Scientist: The target is the DnaB-like helicase N-terminal domain protein of Orientia tsutsugamushi, and the binder is a nanobody.

Target sequence: MEKDLAKIAPNNIQAEQMILRAILINNRALYNINEFLLPEHFYEPLHGKIYKSINLIISKGISATVISLKNMLGNELVFEEIGGVDYLAKLTTLALS

Starting nanobody: EVQLLESGGGEVQPGGSLRLSCAASGFTVSDYYMSWYRQAPGKQREWVSVISLGGLTFYAESVKGRFTISRDNAKNTLYLQMSSLRAEDTAVYYCVRLDLGSSLAIKPVEKYWGQGTLVTVKP

The predicted pose of the binder on its target:
């Protein structure tokens, strides 16, 4: 019965992608989500790392974008080897390309 | 004990296909990012492909559209299906387990390597 609510929601990966996309399209969405959602709540570790990085960037007064995330993630985690910039672009629907 | 045993390498003509397998033991493949790397003679190891816990797949530009990474969780095995092979694909191919650490930490990825399997694309 716990799956009745999940029946109308995307699976873990899709739901996580939608959350990250919403924040990247409009960083103000983070204020509505931040109280409920922690990086460790993500099933996909790549998504958790992206979410944590978004929080850090925004906390510094900087816009969280593909470029600012690439600067934080790409050099420190061999980011290409776990999904890279191509994935960030996919999350934001090429409207940011 | 973590073990990664690659197989399926061999000689193939240009345009041909091979499927590499990586039998894993000591851990469950779906709990980790699993990756393929390769090393051509006289060159450094290069990343080829990765599959995430959630089944997201990513590829180096040089192999996109020709290679497909997959896993069979029931067999605890990682695969690399290679097609449209070219001479520049000649290399030793390595199965690699990537340890990303906590999602709270931005840290270097630890890698656990197999022994490799040789793929030779004859001219």
């Amino acid at each position: 019965m716990e799956k009745d609510l999940a029946k109308i929601a995307p699976n873990n990966i899709q739901a996580e992608q939608m959350i990250l996309r919403a924040i990247l399209i409009n960083n103000r969405a983070l204020y509505n989500i931040n109280e409920f959602l922690l990086p460790e709540h993500f099933y996909e570790p790549l998504h958790g790392k992206i979410y944590k990085s978004i929080n850090l960037i925004i906390s510094k007064g900087i816009s969280a974008t593909v470029i600012s995330l690439k600067n934080m993630l790409g050099n420190e985690l061999v980011f290409e080897e776990i999904g890279g910039v191509d994935y960030l672009a996919k999350l934001t629907t090429l409207a940011l390309s | 004990e973590v073990q990664l045993l690659e197989s399926g390498g061999g000689e193939v003509q240009p345009g041909g296909s091979l499927r590499l397998s990586c039998a894993a033991s000591g851990f469950t493949v779906s709990d980790y990012y699993m990756s393929w790397y390769r090393q051509a003679p006289g060159k450094q190891r290069e990343w080829v492909s990765v599959i995430s816990l959630g089944g997201l797949t990513f590829y180096a530009e040089s192999v996109k559209g020709r290679f497909t990474i997959s896993r069979d969780n029931a067999k605890n095995t990682l695969y690399l299906q290679m097609s449209s092979l070219r001479a520049e694909d000649t290399a030793v191919y390595y199965c690699v387990r990537l340890d990303l650490g906590s999602s709270l930490a931005i840290k270097p990825v630890e890698k656990y390597w197999g022994q490799g399997t040789l793929v030779t694309v004859k001219p």

Where do they meet?

Colleague: On a mostly helical site, where the target's Pro45, Leu46, Ile82 and Tyr87 offer nonpolar surface among charged residues such as Glu44, Lys49, Glu81 and Asp86. Numbering is sequential along each chain, with no antibody scheme. Both the structures and the changes in binding are computed, not measured. Each step is compared with the reference, the best design so far.

Scientist: What does L56Y do in CDR2?

Colleague: It is predicted to be strongly deleterious. Leu56 rests against the target's Glu44 and Tyr87, whereas the tyrosine variant has no reliable placement. A rigid ring may not fit where leucine does.

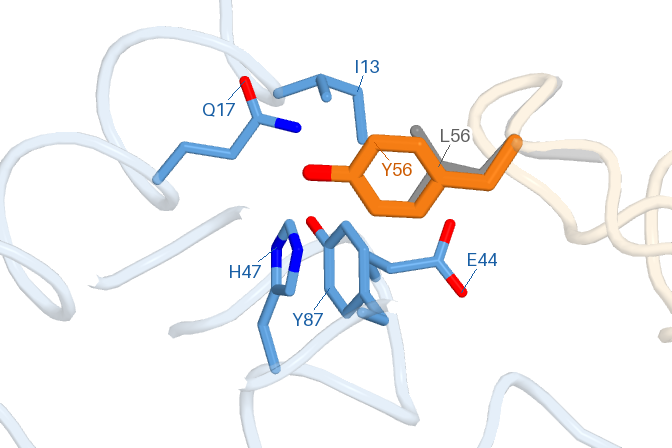
L56Y laid onto the reference pose, with the old side chain gray, the new one orange, and target residues including Glu44 and Tyr87 blue. In every panel, a dashed line is a polar contact in that particular model; a bond that most other predictions lack is treated as absent in the text.

Scientist: And L53F, in the same loop?

Colleague: That ranks far lower. Leu53 lies against the target's Pro45, and with phenylalanine the binding geometry becomes uncertain. Both are hydrophobic, so shape probably matters here.

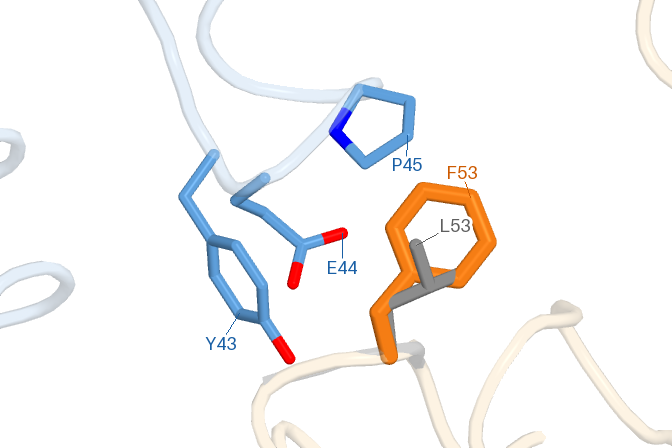
L53F laid onto the reference pose, beside target Tyr43, Glu44 and Pro45.

Scientist: How does F58T fare, further along CDR2?

Colleague: It is heavily disfavored by the calculation. Phe58 covers the target's Leu46, Ile82, Gly83 and Tyr87. Threonine is probably too short to span that patch, and no convincing complex emerges.

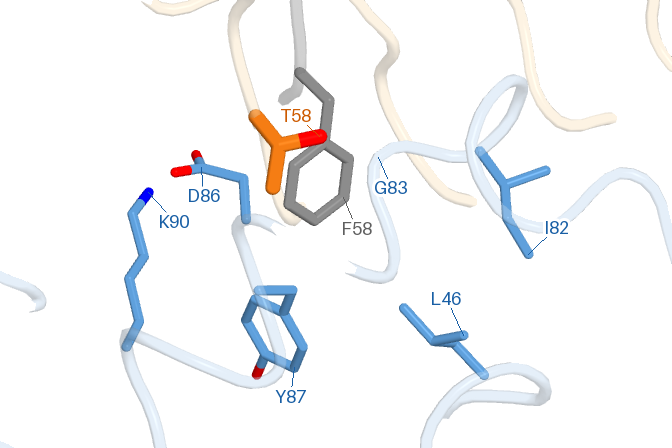
F58T with target Leu46, Ile82, Gly83 and Tyr87.

Scientist: What about L56F?

Colleague: It is far inferior by the score. Leucine's fit against target Glu44 and Tyr87 gives way to an uncertain arrangement. Phenylalanine lacks tyrosine's hydroxyl, so the bulky ring they share is the likelier problem.

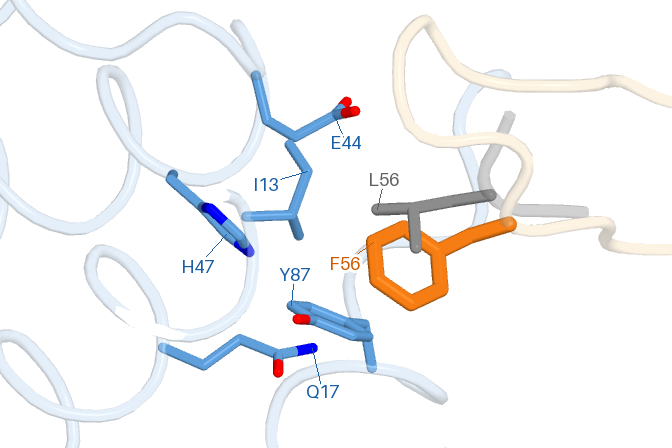
L56F near target Glu44, His47 and Tyr87.

Scientist: And asparagine at 58, F58N?

Colleague: This is computed to be very unfavorable. The ring that covers target Leu46, Ile82 and Tyr87 is gone, and the nanobody cannot be placed reliably. A small polar amide presumably offers too little packing surface.

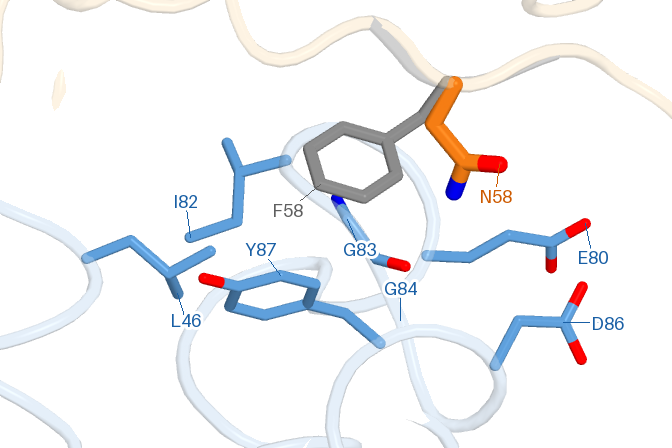
F58N laid onto the reference pose, among target Leu46, Ile82, Gly83 and Tyr87.

Scientist: What happens with Y33F in CDR1?

Colleague: It ranks much lower. Tyr33 hydrogen-bonds to the target's Glu44 and the backbone of Leu46, while pressing against Glu44, Pro45 and Ile82. Removing only the hydroxyl leaves no dependable pose, which suggests that those bonds anchor the ring.

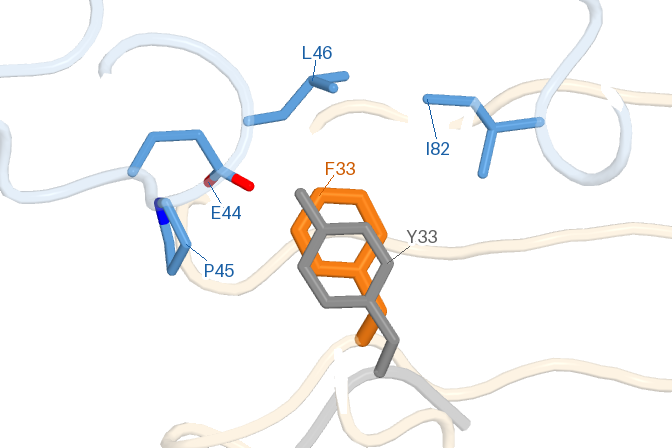
Y33F with target Glu44, Pro45, Leu46 and Ile82.

Scientist: How about S52R in CDR2?

Colleague: The calculation strongly disfavors it. Ser52 hydrogen-bonds to the target's Glu44. Arginine could in principle pair with that carboxylate, but the variant has no trustworthy placement, perhaps because there is room only for a short donor.

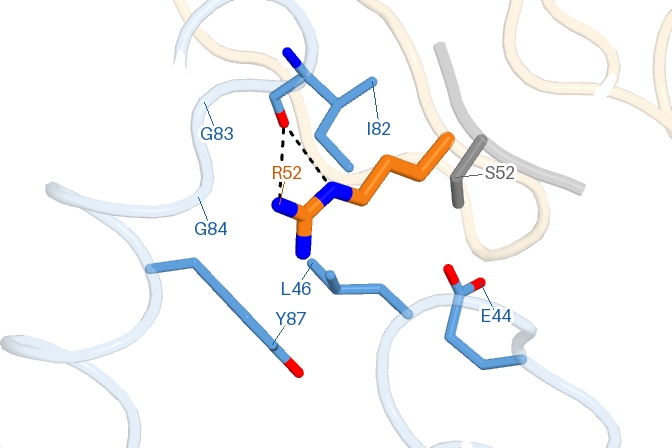
S52R near target Glu44, Leu46, Ile82 and Tyr87.

Scientist: And G54Y, two residues along?

Colleague: It is predicted to be highly deleterious. Gly54 bonds to target Glu44 through its backbone, and with tyrosine the complex is poorly defined. Glycine allows backbone angles that other residues resist, so the loop may need it to present that bond.

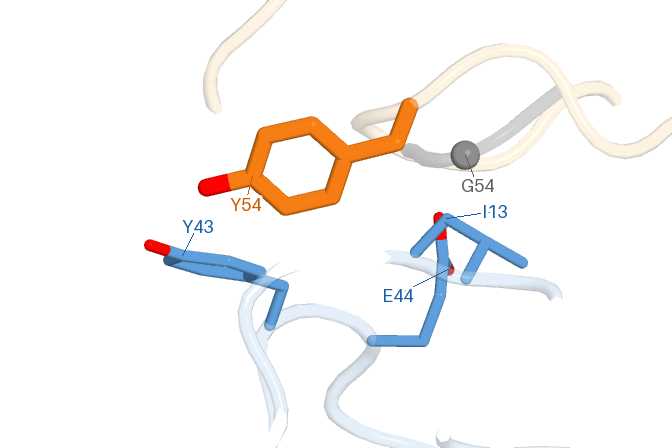
G54Y beside target Ile13, Tyr43 and Glu44.

Scientist: What does L53W give?

Colleague: It ranks lower, though the drop is smaller than with phenylalanine. Leucine's contact with target Pro45 again gives way to an uncertain pose. Aromatic rings seem ill suited here, but size alone cannot explain it, since tryptophan is the larger of the two.

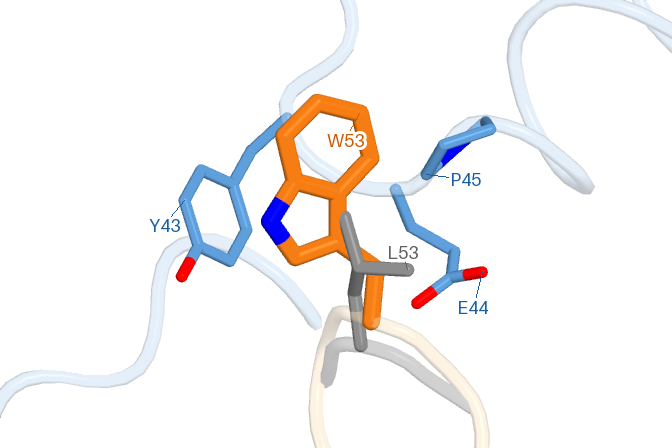
L53W with target Tyr43, Glu44 and Pro45.

Scientist: What about L104S in CDR3?

Colleague: It is predicted to be beneficial and becomes the reference. Leu104 touches the target's Pro39 and makes a backbone hydrogen bond to its Lys52, whereas Ser104 only grazes that lysine. Elsewhere, binder Leu53 gains contact with target Tyr43. The local losses do not explain the improvement, though a small polar residue may let the loops settle differently.

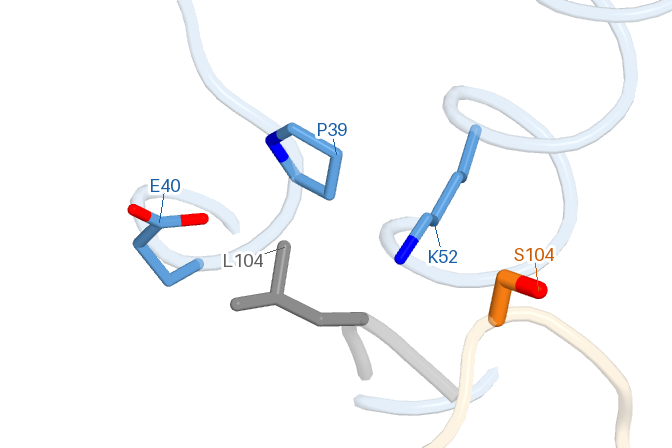
L104S near target Pro39, Glu40 and Lys52.

Scientist: With Ser104 in place, how does F58K do?

Colleague: By the score it is far inferior. Phenylalanine's packing on target Leu46, Ile82, Gly83 and Tyr87 yields to no clear binding mode. Although the target's Asp86 is nearby, a flexible charged chain seems a poor substitute for a flat ring.

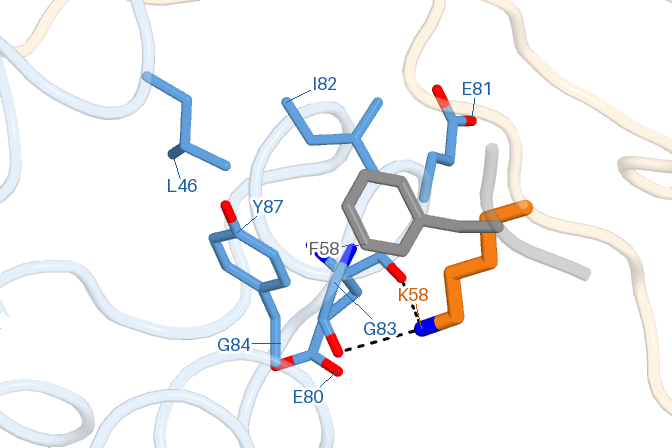
F58K among target Leu46, Ile82, Gly83 and Tyr87.

Scientist: And F58H?

Colleague: That is favored by the calculation, making L104S+F58H the reference. His58 keeps the contacts with target Gly83 and Tyr87 but gives up Leu46 and Ile82. Binder Tyr33 shifts its packing from target Glu44 to Leu46, and the backbones of binder Leu100 and Ser103 gain hydrogen bonds to target Lys49. Unlike threonine, asparagine and lysine, histidine preserves an aromatic ring, and its polarity may suit the charged edge of this patch.

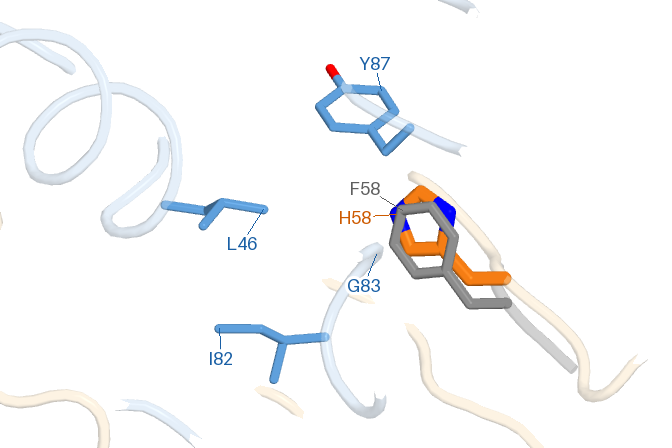
F58H with target Leu46, Ile82, Gly83 and Tyr87.

Scientist: What does S52P do on that background?

Colleague: It is computed to be highly unfavorable. Proline cannot donate serine's hydrogen bond to target Glu44, and its ring may distort CDR2. The prediction settles on no credible arrangement.

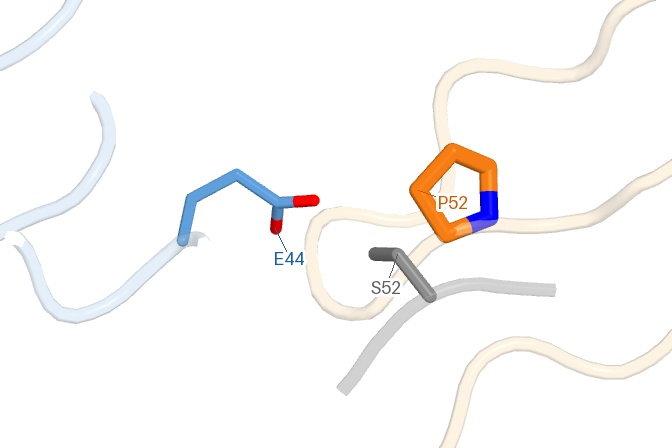
S52P beside target Glu44.

Scientist: How about S30D in CDR1?

Colleague: It ranks lower. Neither serine nor aspartate makes a lasting contact with the target, so the contacts do not explain this result.

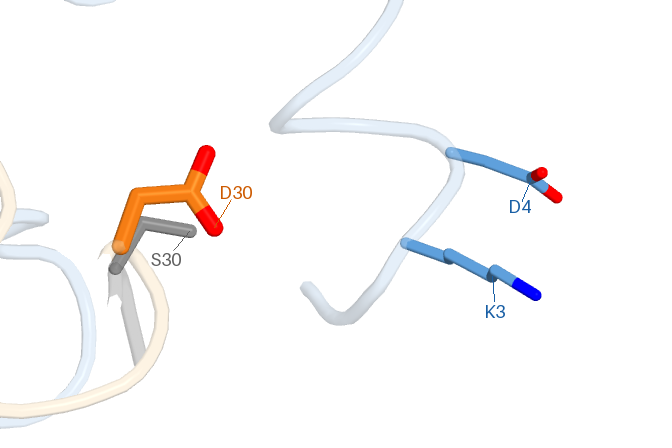
S30D with target Lys3 and Asp4.

Scientist: And L53I?

Colleague: That replacement is predicted to be neutral, so the reference keeps leucine. Both side chains lie against target Tyr43 and Pro45, while binder Tyr33 trades packing on target Leu46 for Glu44. This surface appears to accept either branched aliphatic shape.

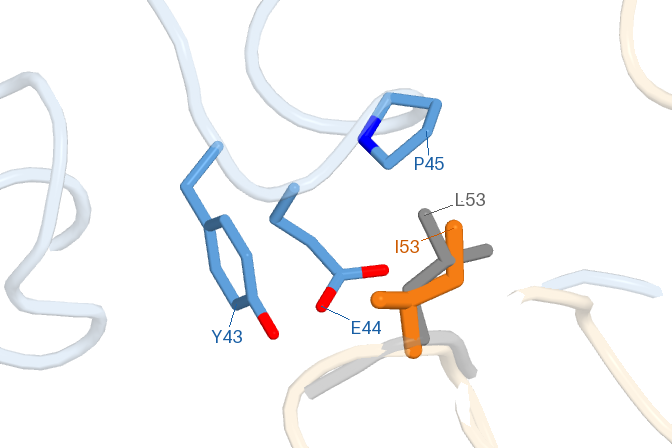
L53I near target Tyr43, Glu44 and Pro45.

Scientist: What happens with S52Y?

Colleague: It is strongly disfavored. Serine's bond to target Glu44 gives way to an unreliable pose. Tyrosine also has a hydroxyl, but holds it much farther from the backbone, probably beyond where this glutamate can use it.

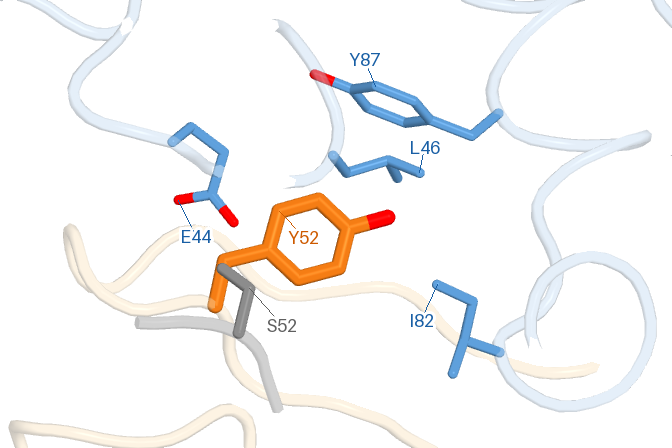
S52Y with target Glu44, Leu46, Ile82 and Tyr87.

Scientist: And P108A in CDR3?

Colleague: It is superior by the score and is carried forward. Pro108 only brushes target Glu76, and Ala108 lightly touches target Val78, but the pose shifts. Framework Trp47 gains packing on target Glu80 and Gly83, and binder Tyr33 moves its packing from target Leu46 to Glu44. Binder Leu100 loses its hydrogen bond and packing with target Lys49. Releasing proline's backbone constraint may let the nanobody seat differently.

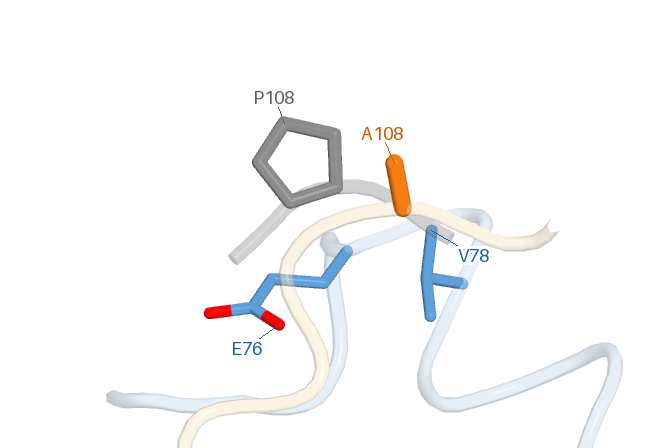
P108A beside target Glu76 and Val78.

Scientist: Which design ranks highest overall?

Colleague: L104S+F58H+P108A, which ranks far above the start and has a confidently predicted interface.

Its sequence: EVQLLESGGGEVQPGGSLRLSCAASGFTVSDYYMSWYRQAPGKQREWVSVISLGGLTHYAESVKGRFTISRDNAKNTLYLQMSSLRAEDTAVYYCVRLDLGSSSAIKAVEKYWGQGTLVTVKP

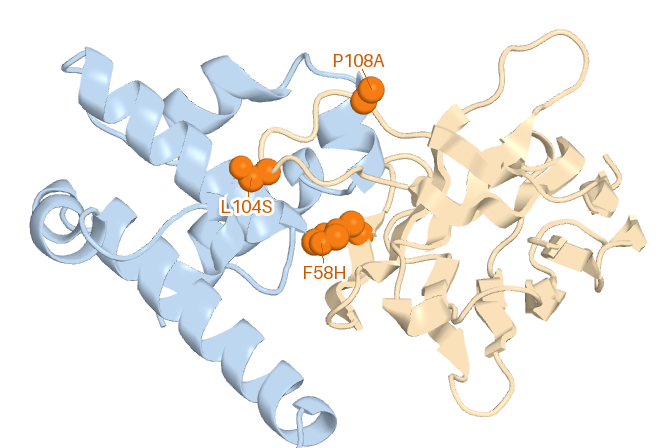
The whole final complex, with the target pale blue, the binder pale orange, and side chains that differ from the start as orange spheres.

Scientist: So what does this target want from a binder?

Colleague: The predictions favor precisely placed hydrogen bonds around the target's Glu44, supplied by the hydroxyls of Tyr33 and Ser52 and the backbone of Gly54. Beside these they favor aliphatic side chains: leucine or isoleucine at binder position 53, against target Tyr43 and Pro45, and leucine at 56, against target Glu44 and Tyr87.

At binder position 58 they favor a flat ring, with histidine ahead of phenylalanine. In the final model, His58 packs against target Gly83, Asp86 and Tyr87 and hydrogen-bonds to Asp86 and Lys90. The target's Asp86 also pairs with binder Lys64, and its Glu81 with binder Tyr37 and Lys111, though no step tests those partners. In CDR3, the smaller Ser104 and Ala108 are preferred, apparently for how they let the rest of the interface sit.

The changes to avoid, by these predictions, are aromatic rings at binder positions 53, 54 and 56, bulk or proline at 52, aspartate at 30, and loss of either the hydroxyl at 33 or the ring at 58.